Design review of a nanobody against 5-hydroxyisourate hydrolase

The target is 5-hydroxyisourate hydrolase from a Chloroflexota bacterium.

Target sequence: MSTHVLDTGRGAPAAGVHVTLFKLGEDDRPIRLTQALTDDDGRVRDLLERPLSPGTYRLEFSLAGRTVADDTDDQFFRRLSIDLRIDDASRSYHVPLLVAPFSMTTYRGS

Starting nanobody, numbered sequentially rather than by an antibody scheme: QVKLEESGGGLVQAGGSLRLSCAASGRLDSIYEYGWFRQTPGKERELVAAIYVSDGSTHYADSVKGRFTISRDNAKSTVYLQMNSLKPEDTAVYYCAALDLAEFKFYWGPGTQVTVSS

Structure prediction before any mutation:
């Protein structure tokens, strides 16, 4: 599973975004599988080094911590959590994110 | 292979108007949005206005709402920024930008200077 994050309010890749992958259990309890930061191009190329098993997963983007150095954290969108159903474990999944102060857009990429 | 060229910048007195144009060429079929950004020396580039290709909806920075209008002419592949009631703080280099979803990146024009005298 991979992602690519662009900050459309700044017109640039969103580096340093925390991306967390969970698998949901029978009681919808999330079990953290992995966490990574987006690189300077806003990418996480491989969140998990092995194939996903079938099930429900949560992909979580933490946006709030990106501006800690400047101490002005007035972002409206602070976190995005997306629950994904994975039926075919042999496929690669790409879930890009466009983030702006006024909108967020995600989709299943190729 | 998206090329953007701005025109229409210049010197204008406060309270005046100016219309910027951005001619787009190349592979435009995967462009998600066009935008105008501006940058003053020593500051980060900021979004001024955006227009979305799919439905023509628009967004404006709070500092320009009611004064600036972004529009697009599909037949000419041209994006416009009508700037009315200009203020000295609007002085900046204005950049046209296009977000390409196929390459998942922004394309930029070289920029055009807008100078608003008091």
């Amino acid at each position: 599973m991979s992602t690519h994050v662009l900050d459309t309010g700044r017109g640039a890749p969103a580096a340093g975004v925390h991306v967390t992958l969970f698998k949901l259990g029978e009681d919808d309890r999330p079990i953290r599988l992995t966490q990574a930061l987006t690189d300077d191009d806003g990418r996480v190329r491989d969140l998990l080094e092995r194939p996903l098993s079938p099930g429900t997963y949560r992909l979580e983007f933490s946006l709030a911590g990106r501006t800690v150095a400047d101490d002005t954290d007035d972002q409206f969108f602070r976190r995005l959590s997306i629950d994904l159903r994975i039926d075919d474990a042999s496929r690669s999944y790409h879930v890009p994110l466009l983030v702006a102060p006024f909108s967020m857009t995600t989709y299943r990429g190729s | 292979q998206v090329k953007l060229e701005e025109s229409g910048g210049g010197l204008v007195q406060a309270g005046g108007s100016l219309r910027l144009s951005c001619a787009a060429s190349g592979r435009l079929d995967s462009i998600y949005e066009y935008g105008w950004f501006r940058q003053t020396p020593g500051k980060e580039r900021e979004l001024v206005a955006a227009i979305y290709v799919s439905d023509g909806s628009t967004h404006y920075a709070d500092s320009v709402k009611g004064r600036f209008t972004i529009s697009r002419d599909n037949a000419k592949s041209t994006v416009y920024l009508q700037m009315n009631s200009l203020k000295p703080e609007d002085t900046a280099v204005y950049y046209c930008a296009a977000l390409d979803l196929a390459e998942f990146k922004f394309y930029w024009g070289p920029g055009t200077q807008v100078t608003v005298s008091s």

All structures and binding outcomes here are predictions from a model, not laboratory measurements.

L99V, in the binder's CDR3, outperforms the starting design in silico. The shorter valine keeps leucine's contact with target Leu98, and binder Phe106 gains contacts with target Leu6 and Ala12. Trimming this side chain may let the neighbouring part of the loop settle closer. The variant becomes the incumbent.

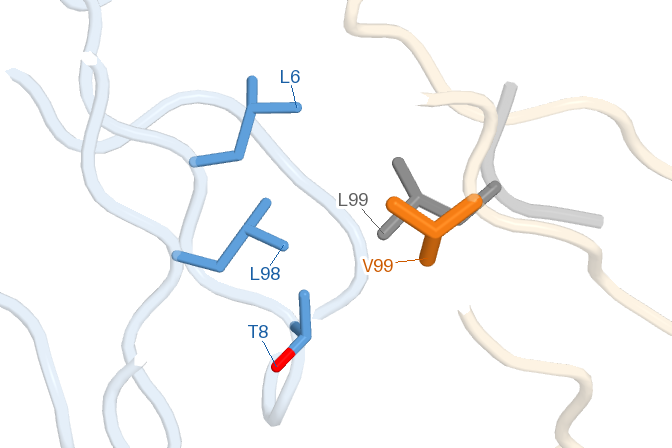
L99V beside target Leu6, Thr8 and Leu98, with the old side chain in gray, the new one in orange and target residues in blue. The close-ups each come from a single predicted structure, whose polar contacts are dashed; the text goes by what most predictions agree on, which may be fewer bonds.

D100S, also in CDR3, is predicted to weaken binding and is set aside. Neither aspartate nor serine holds a consistent contact with the target, so the effect seems indirect. Binder His59 picks up target Pro101, but binder Leu47 and Leu101 stop packing against target Phe102 and Tyr107, respectively. The aspartate may help shape the loop.

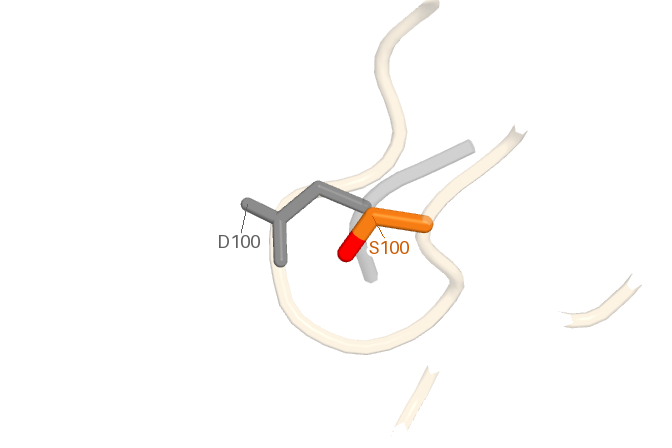
D100S in the binder, with no target residue near enough to draw.

With L101G in CDR3, the design is far less likely to bind, by the model. The incumbent's leucine lies against target Tyr107 and forms a backbone hydrogen bond with it, whereas the glycine variant cannot be placed reliably. Lost nonpolar surface and a looser backbone could both contribute. Leucine stays.

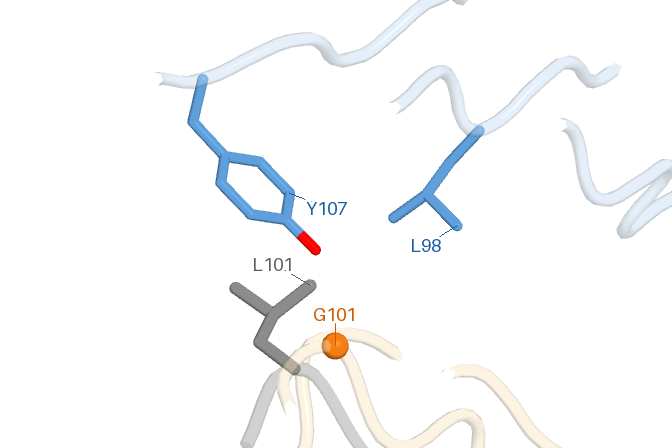
L101G with target Leu98 and Tyr107.

The CDR3 change F106N underperforms the incumbent in silico by a wide margin and is dropped. Phenylalanine covers target Leu6, Thr8, Gly11 and Ala12, a patch of mostly small residues that a flat ring can approach closely. With asparagine, the model finds no dependable binding arrangement, perhaps because a short polar amide cannot cover that surface.

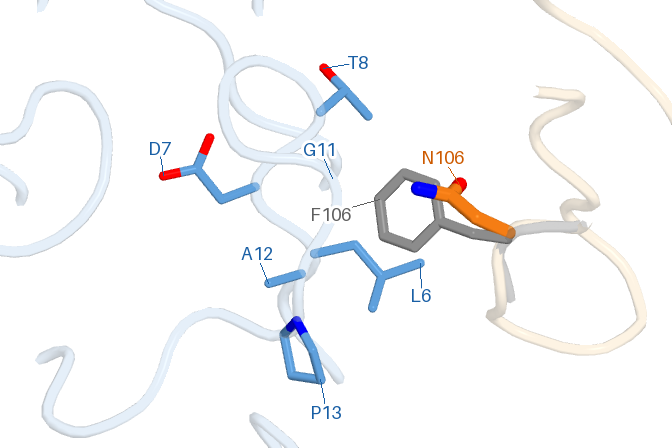
F106N overlaid on the earlier design's pose, with target Leu6, Asp7, Thr8, Gly11, Ala12 and Pro13.

H59F, in CDR2, is predicted to weaken binding. Histidine touches target Phe102, and phenylalanine reaches both that ring and target Pro101. However, binder Leu47 and Tyr52 lose their own contacts with target Phe102, and binder Glu44 loses a salt bridge to target Arg10. The local gain appears to cost more elsewhere, and histidine is retained.

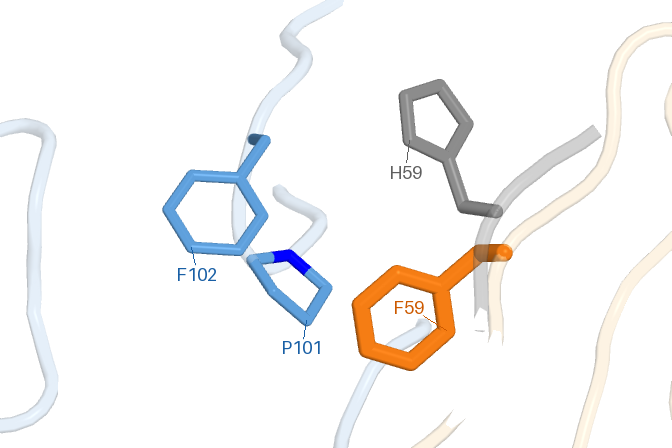
H59F with target Pro101 and Phe102.

By the model, F106I makes binding much less likely. Isoleucine is hydrophobic like the phenylalanine it replaces, yet the ring's packing across target Leu6, Thr8, Gly11 and Ala12 gives way to a complex too uncertain to interpret. This suggests that the patch needs the ring's breadth or flatness as well as its nonpolar character. The incumbent stands.

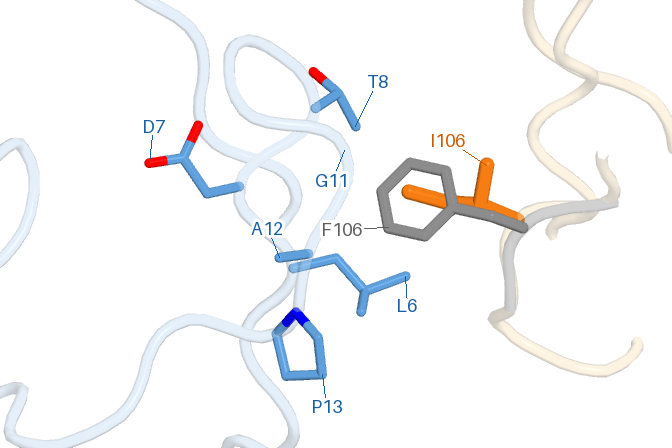
F106I with target Leu6, Asp7, Thr8, Gly11, Ala12 and Pro13.

F104P, in CDR3, is predicted to strengthen binding and is carried forward. Proline gives up phenylalanine's contact with target Tyr107 but still meets target His4, Leu6, Pro96 and Leu98. Backbone hydrogen bonds appear between the proline and target His4, and between binder Glu103 and target His94. Proline restricts backbone rotation, which may hold the loop in a shape suited to those bonds.

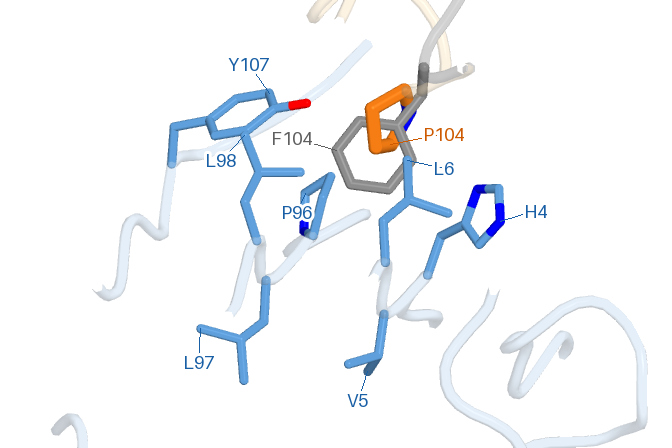
F104P with target His4, Val5, Leu6, Pro96, Leu97, Leu98 and Tyr107.

The variant E33H+P104M underperforms the new incumbent in silico. In CDR1, histidine rests against target Thr8, which glutamate only grazed. Methionine keeps proline's packing partners and adds target Tyr107, while binder Leu101 gains target Leu98. Yet the backbone hydrogen bonds from binder positions 104 and 103 to target His4 and His94 disappear. They may matter more than the added packing, though the effects of the two changes cannot be separated. Neither is kept.

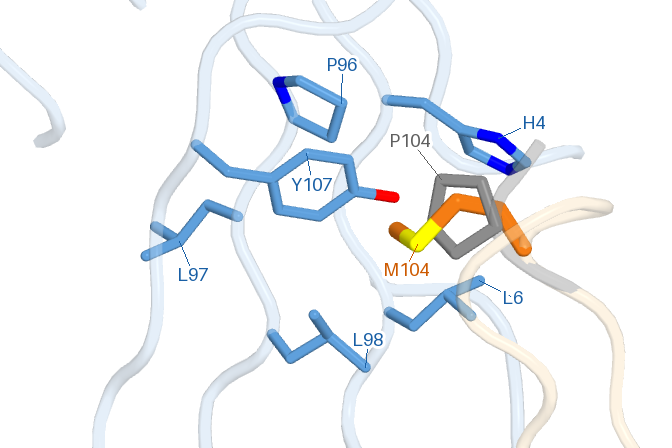
P104M with target His4, Leu6, Pro96, Leu97, Leu98 and Tyr107.

Y52R+E103D is more likely to bind than the incumbent, by the model. In CDR2, arginine trades tyrosine's packing against target Phe102 for a hydrogen bond to target Ser103. In CDR3, aspartate preserves glutamate's salt bridge to target Arg43 and backbone bond to target His94, and adds both backbone and side-chain hydrogen bonds to target His4. The shorter acid may fit this polar site more closely, but either change could account for the gain. Both enter the incumbent.

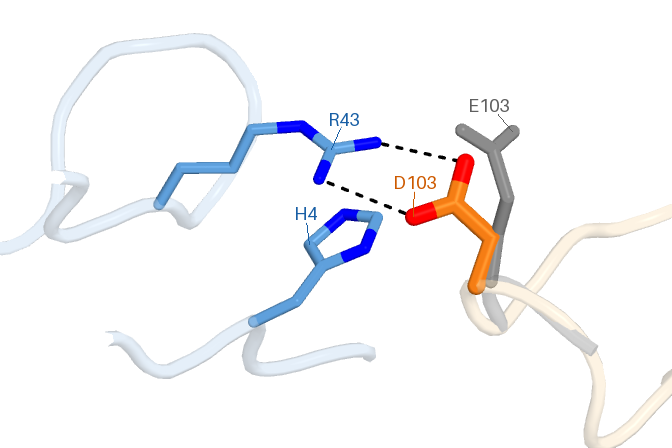
E103D with target His4 and Arg43.

F106S is predicted to weaken binding sharply and is rejected. Serine offers only a small polar group where the ring spanned target Leu6, Thr8, Gly11 and Ala12, and the model cannot settle on a placement for the binder. As with asparagine and isoleucine, the missing aromatic surface is the likely cause.

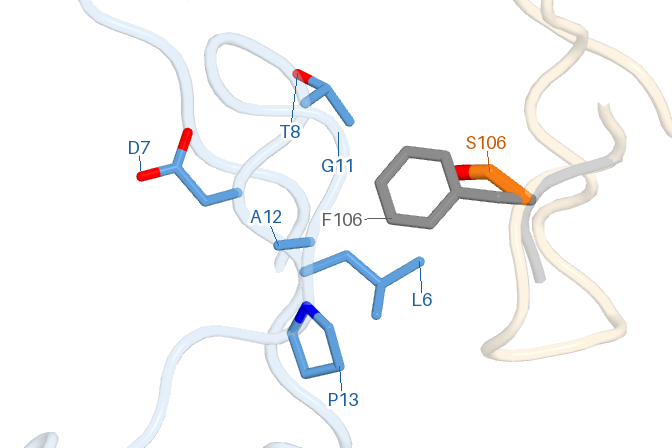
F106S overlaid on the earlier design's pose, with target Leu6, Asp7, Thr8, Gly11, Ala12 and Pro13.

P104E performs about as well as the incumbent in silico. Glutamate lacks proline's contacts with target Leu6 and Leu98, but lies against target His4, His94 and Pro96 and hydrogen-bonds to both histidines. Proline's backbone bond and binder Asp103's bonds to target His4 are lost. Binder Val99 also leaves target Thr8, while binder Phe37 gains target Gly9. The new polar contacts may roughly offset the losses, and proline remains.

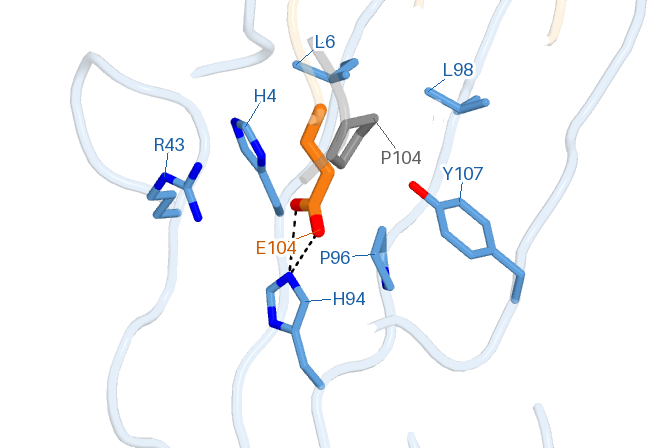
P104E with target His4, Leu6, Arg43, His94, Pro96, Leu98 and Tyr107.

H59F+D103W greatly underperforms in silico and is discarded. Phenylalanine maintains histidine's contact with target Phe102. Tryptophan keeps the backbone bonds to target His4 and His94, but loses aspartate's salt bridge to target Arg43 and side-chain bond to His4. Binder Pro104 also loses its bond to target His4, and binder Val99 its contact with target Leu98. Removing the charge plausibly hurts, but H59F was unfavorable alone and may share responsibility.

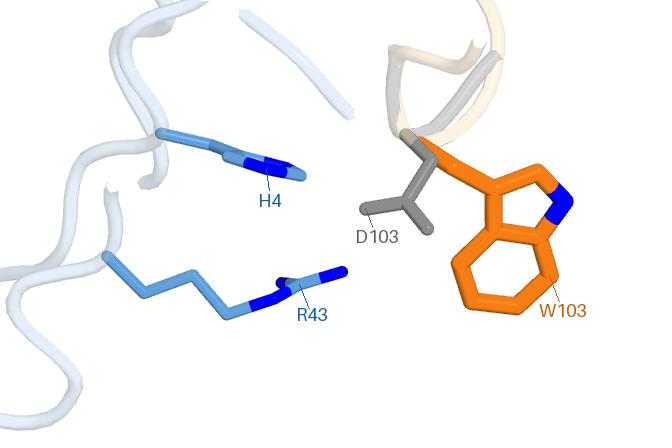
D103W with target His4 and Arg43.

P104S leaves the design far less likely to bind, by the model. Serine touches target His4 and hydrogen-bonds to target Tyr107, but lacks proline's backbone bond to His4 and its packing with target Leu6, Pro96 and Leu98. Binder Asp103 loses its bonds to target His4, and binder Val99 parts from target Thr8. Glutamate incurred similar losses, so serine probably supplies too little in return. The change is not adopted.

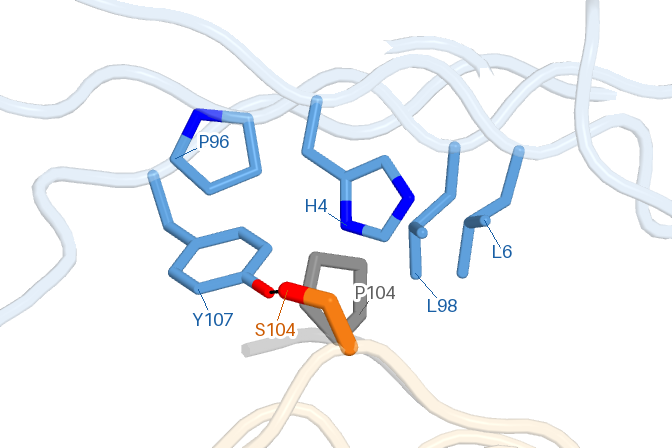
P104S with target His4, Leu6, Pro96, Leu98 and Tyr107.

For Y32T, in CDR1, the prediction is much weaker binding. Tyrosine sits against target Leu98 and Thr105 and hydrogen-bonds to the latter, while threonine only brushes Leu98. Binder Leu47 also loses target Phe102. Although threonine has a hydroxyl, it appears too short to stand in for the phenol ring, and tyrosine is kept.

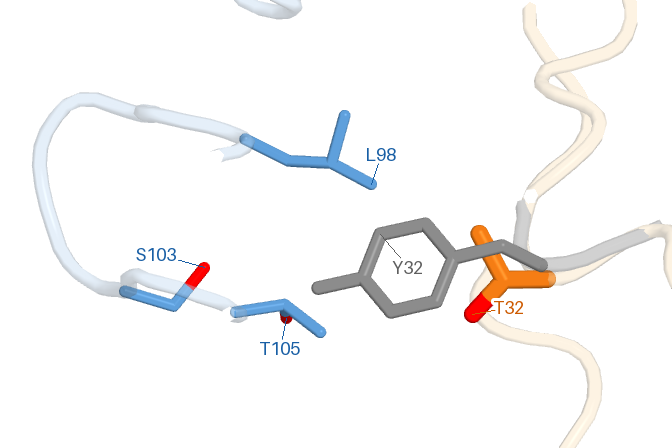
Y32T with target Leu98, Ser103 and Thr105.

L101N underperforms heavily in silico and is dropped. Asparagine retains both leucine's packing and its backbone bond with target Tyr107, so the local contacts do not explain the result. Elsewhere, binder Leu47 loses target Phe102 and binder Asp103 loses its side-chain bond to target His4. Taken with the glycine variant, this suggests a preference for nonpolar bulk here.

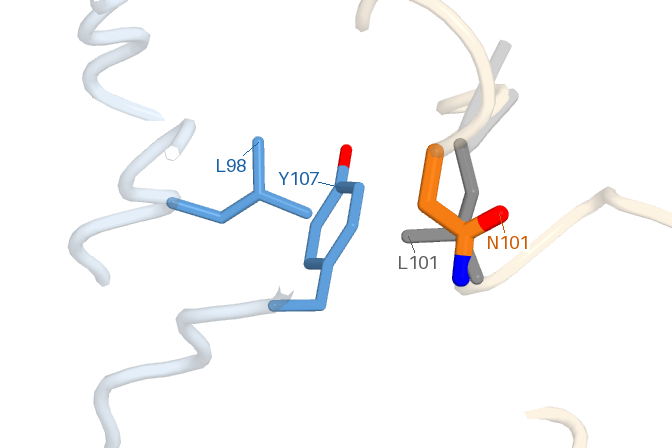
L101N with target Leu98 and Tyr107.

F106N, now made on the incumbent that includes Arg52, Asp103 and Pro104, is again predicted to weaken binding greatly. Without the ring over target Leu6, Thr8, Gly11 and Ala12, no trustworthy complex emerges. The hydrogen bonds gained in the meantime apparently cannot compensate, and phenylalanine stays.

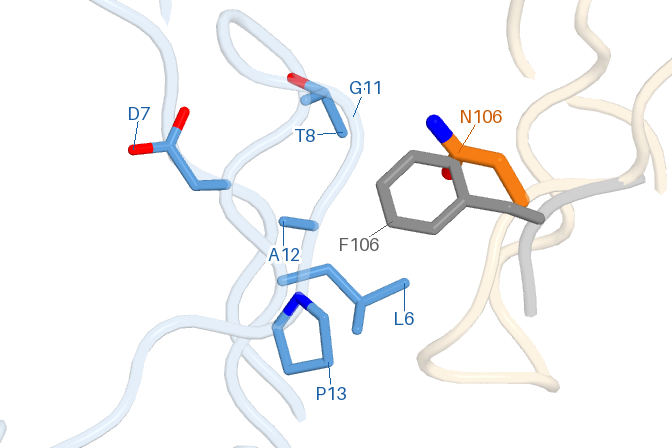
F106N overlaid on the earlier design's pose, with target Leu6, Asp7, Thr8, Gly11, Ala12 and Pro13.

The model rates Y32L+H59L as less likely to bind than the incumbent. Binder Leu32 only skims target Leu98 and Thr105 and cannot make tyrosine's hydrogen bond, while binder Leu59 fails to hold histidine's contact with target Phe102. Binder Leu47, Arg52 and Val99 also lose their links to target Phe102, Ser103 and Leu98, respectively. Either replacement could be responsible, and neither is carried forward.

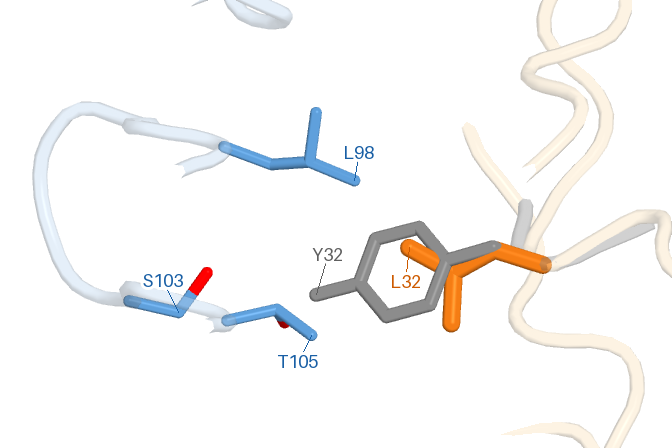
Y32L with target Leu98, Ser103 and Thr105.

P104L underperforms the incumbent in silico. Leucine still meets target His4, Leu6 and Pro96, but loses proline's contact with target Leu98, which binder Leu101 now touches. The hydrogen bonds from binder positions 103 and 104 to target His4 vanish, as does binder Val99's contact with target Thr8. Hydrophobic bulk seems not to replace the backbone geometry of proline, which is retained.

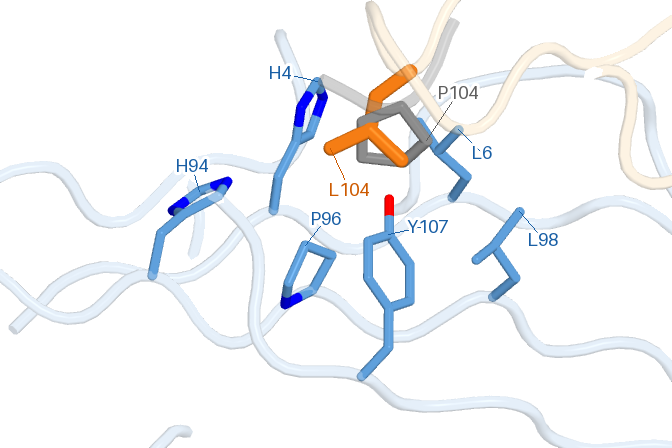
P104L with target His4, Leu6, His94, Pro96, Leu98 and Tyr107.

The best design overall is Y52R+L99V+E103D+F104P. It far outperforms the starting nanobody in silico, and its interface is predicted with confidence.

Final sequence: QVKLEESGGGLVQAGGSLRLSCAASGRLDSIYEYGWFRQTPGKERELVAAIRVSDGSTHYADSVKGRFTISRDNAKSTVYLQMNSLKPEDTAVYYCAAVDLADPKFYWGPGTQVTVSS

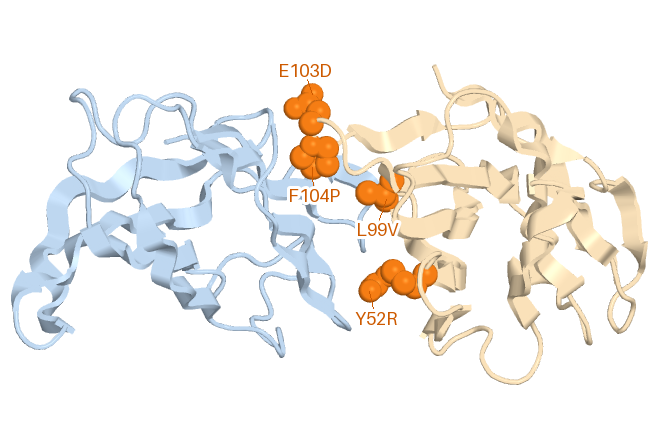
The whole final complex, with the target in pale blue, the binder in pale orange and the side chains that differ from the start as orange spheres.

Against this target, the predictions favor a CDR3 that combines nonpolar packing with well-placed hydrogen bonds. They call for phenylalanine at binder position 106, over target Leu6, Thr8, Gly11 and Ala12, leucine at 101 against target Tyr107, and the compact valine at 99 beside target Leu98. An acid at binder position 103 pairs with target Arg43, although aspartate's advantage over glutamate is seen only together with Y52R. Proline at 104 appears to support backbone bonding to target His4 and His94, and glutamate is a comparable alternative that engages those histidines through its side chain.

Outside CDR3, the model favors binder Tyr32 for its reach and its hydrogen bond to target Thr105, and binder His59 against target Phe102, with binder Arg52 bonding to target Ser103. Framework residues Phe37, Leu47 and Trp108 cover target Gly9 to Gly11 and Phe102, though their preferences are untested.

The predictions argue against replacing the binder's rings at 32 and 106 with small or aliphatic residues, putting glycine or asparagine at 101, or using serine or leucine at 104. They also favor keeping binder Asp100, despite its lack of a steady target contact. Extra packing is best avoided when it displaces the hydrogen bonds to the target's histidines or the existing contacts around target Phe102.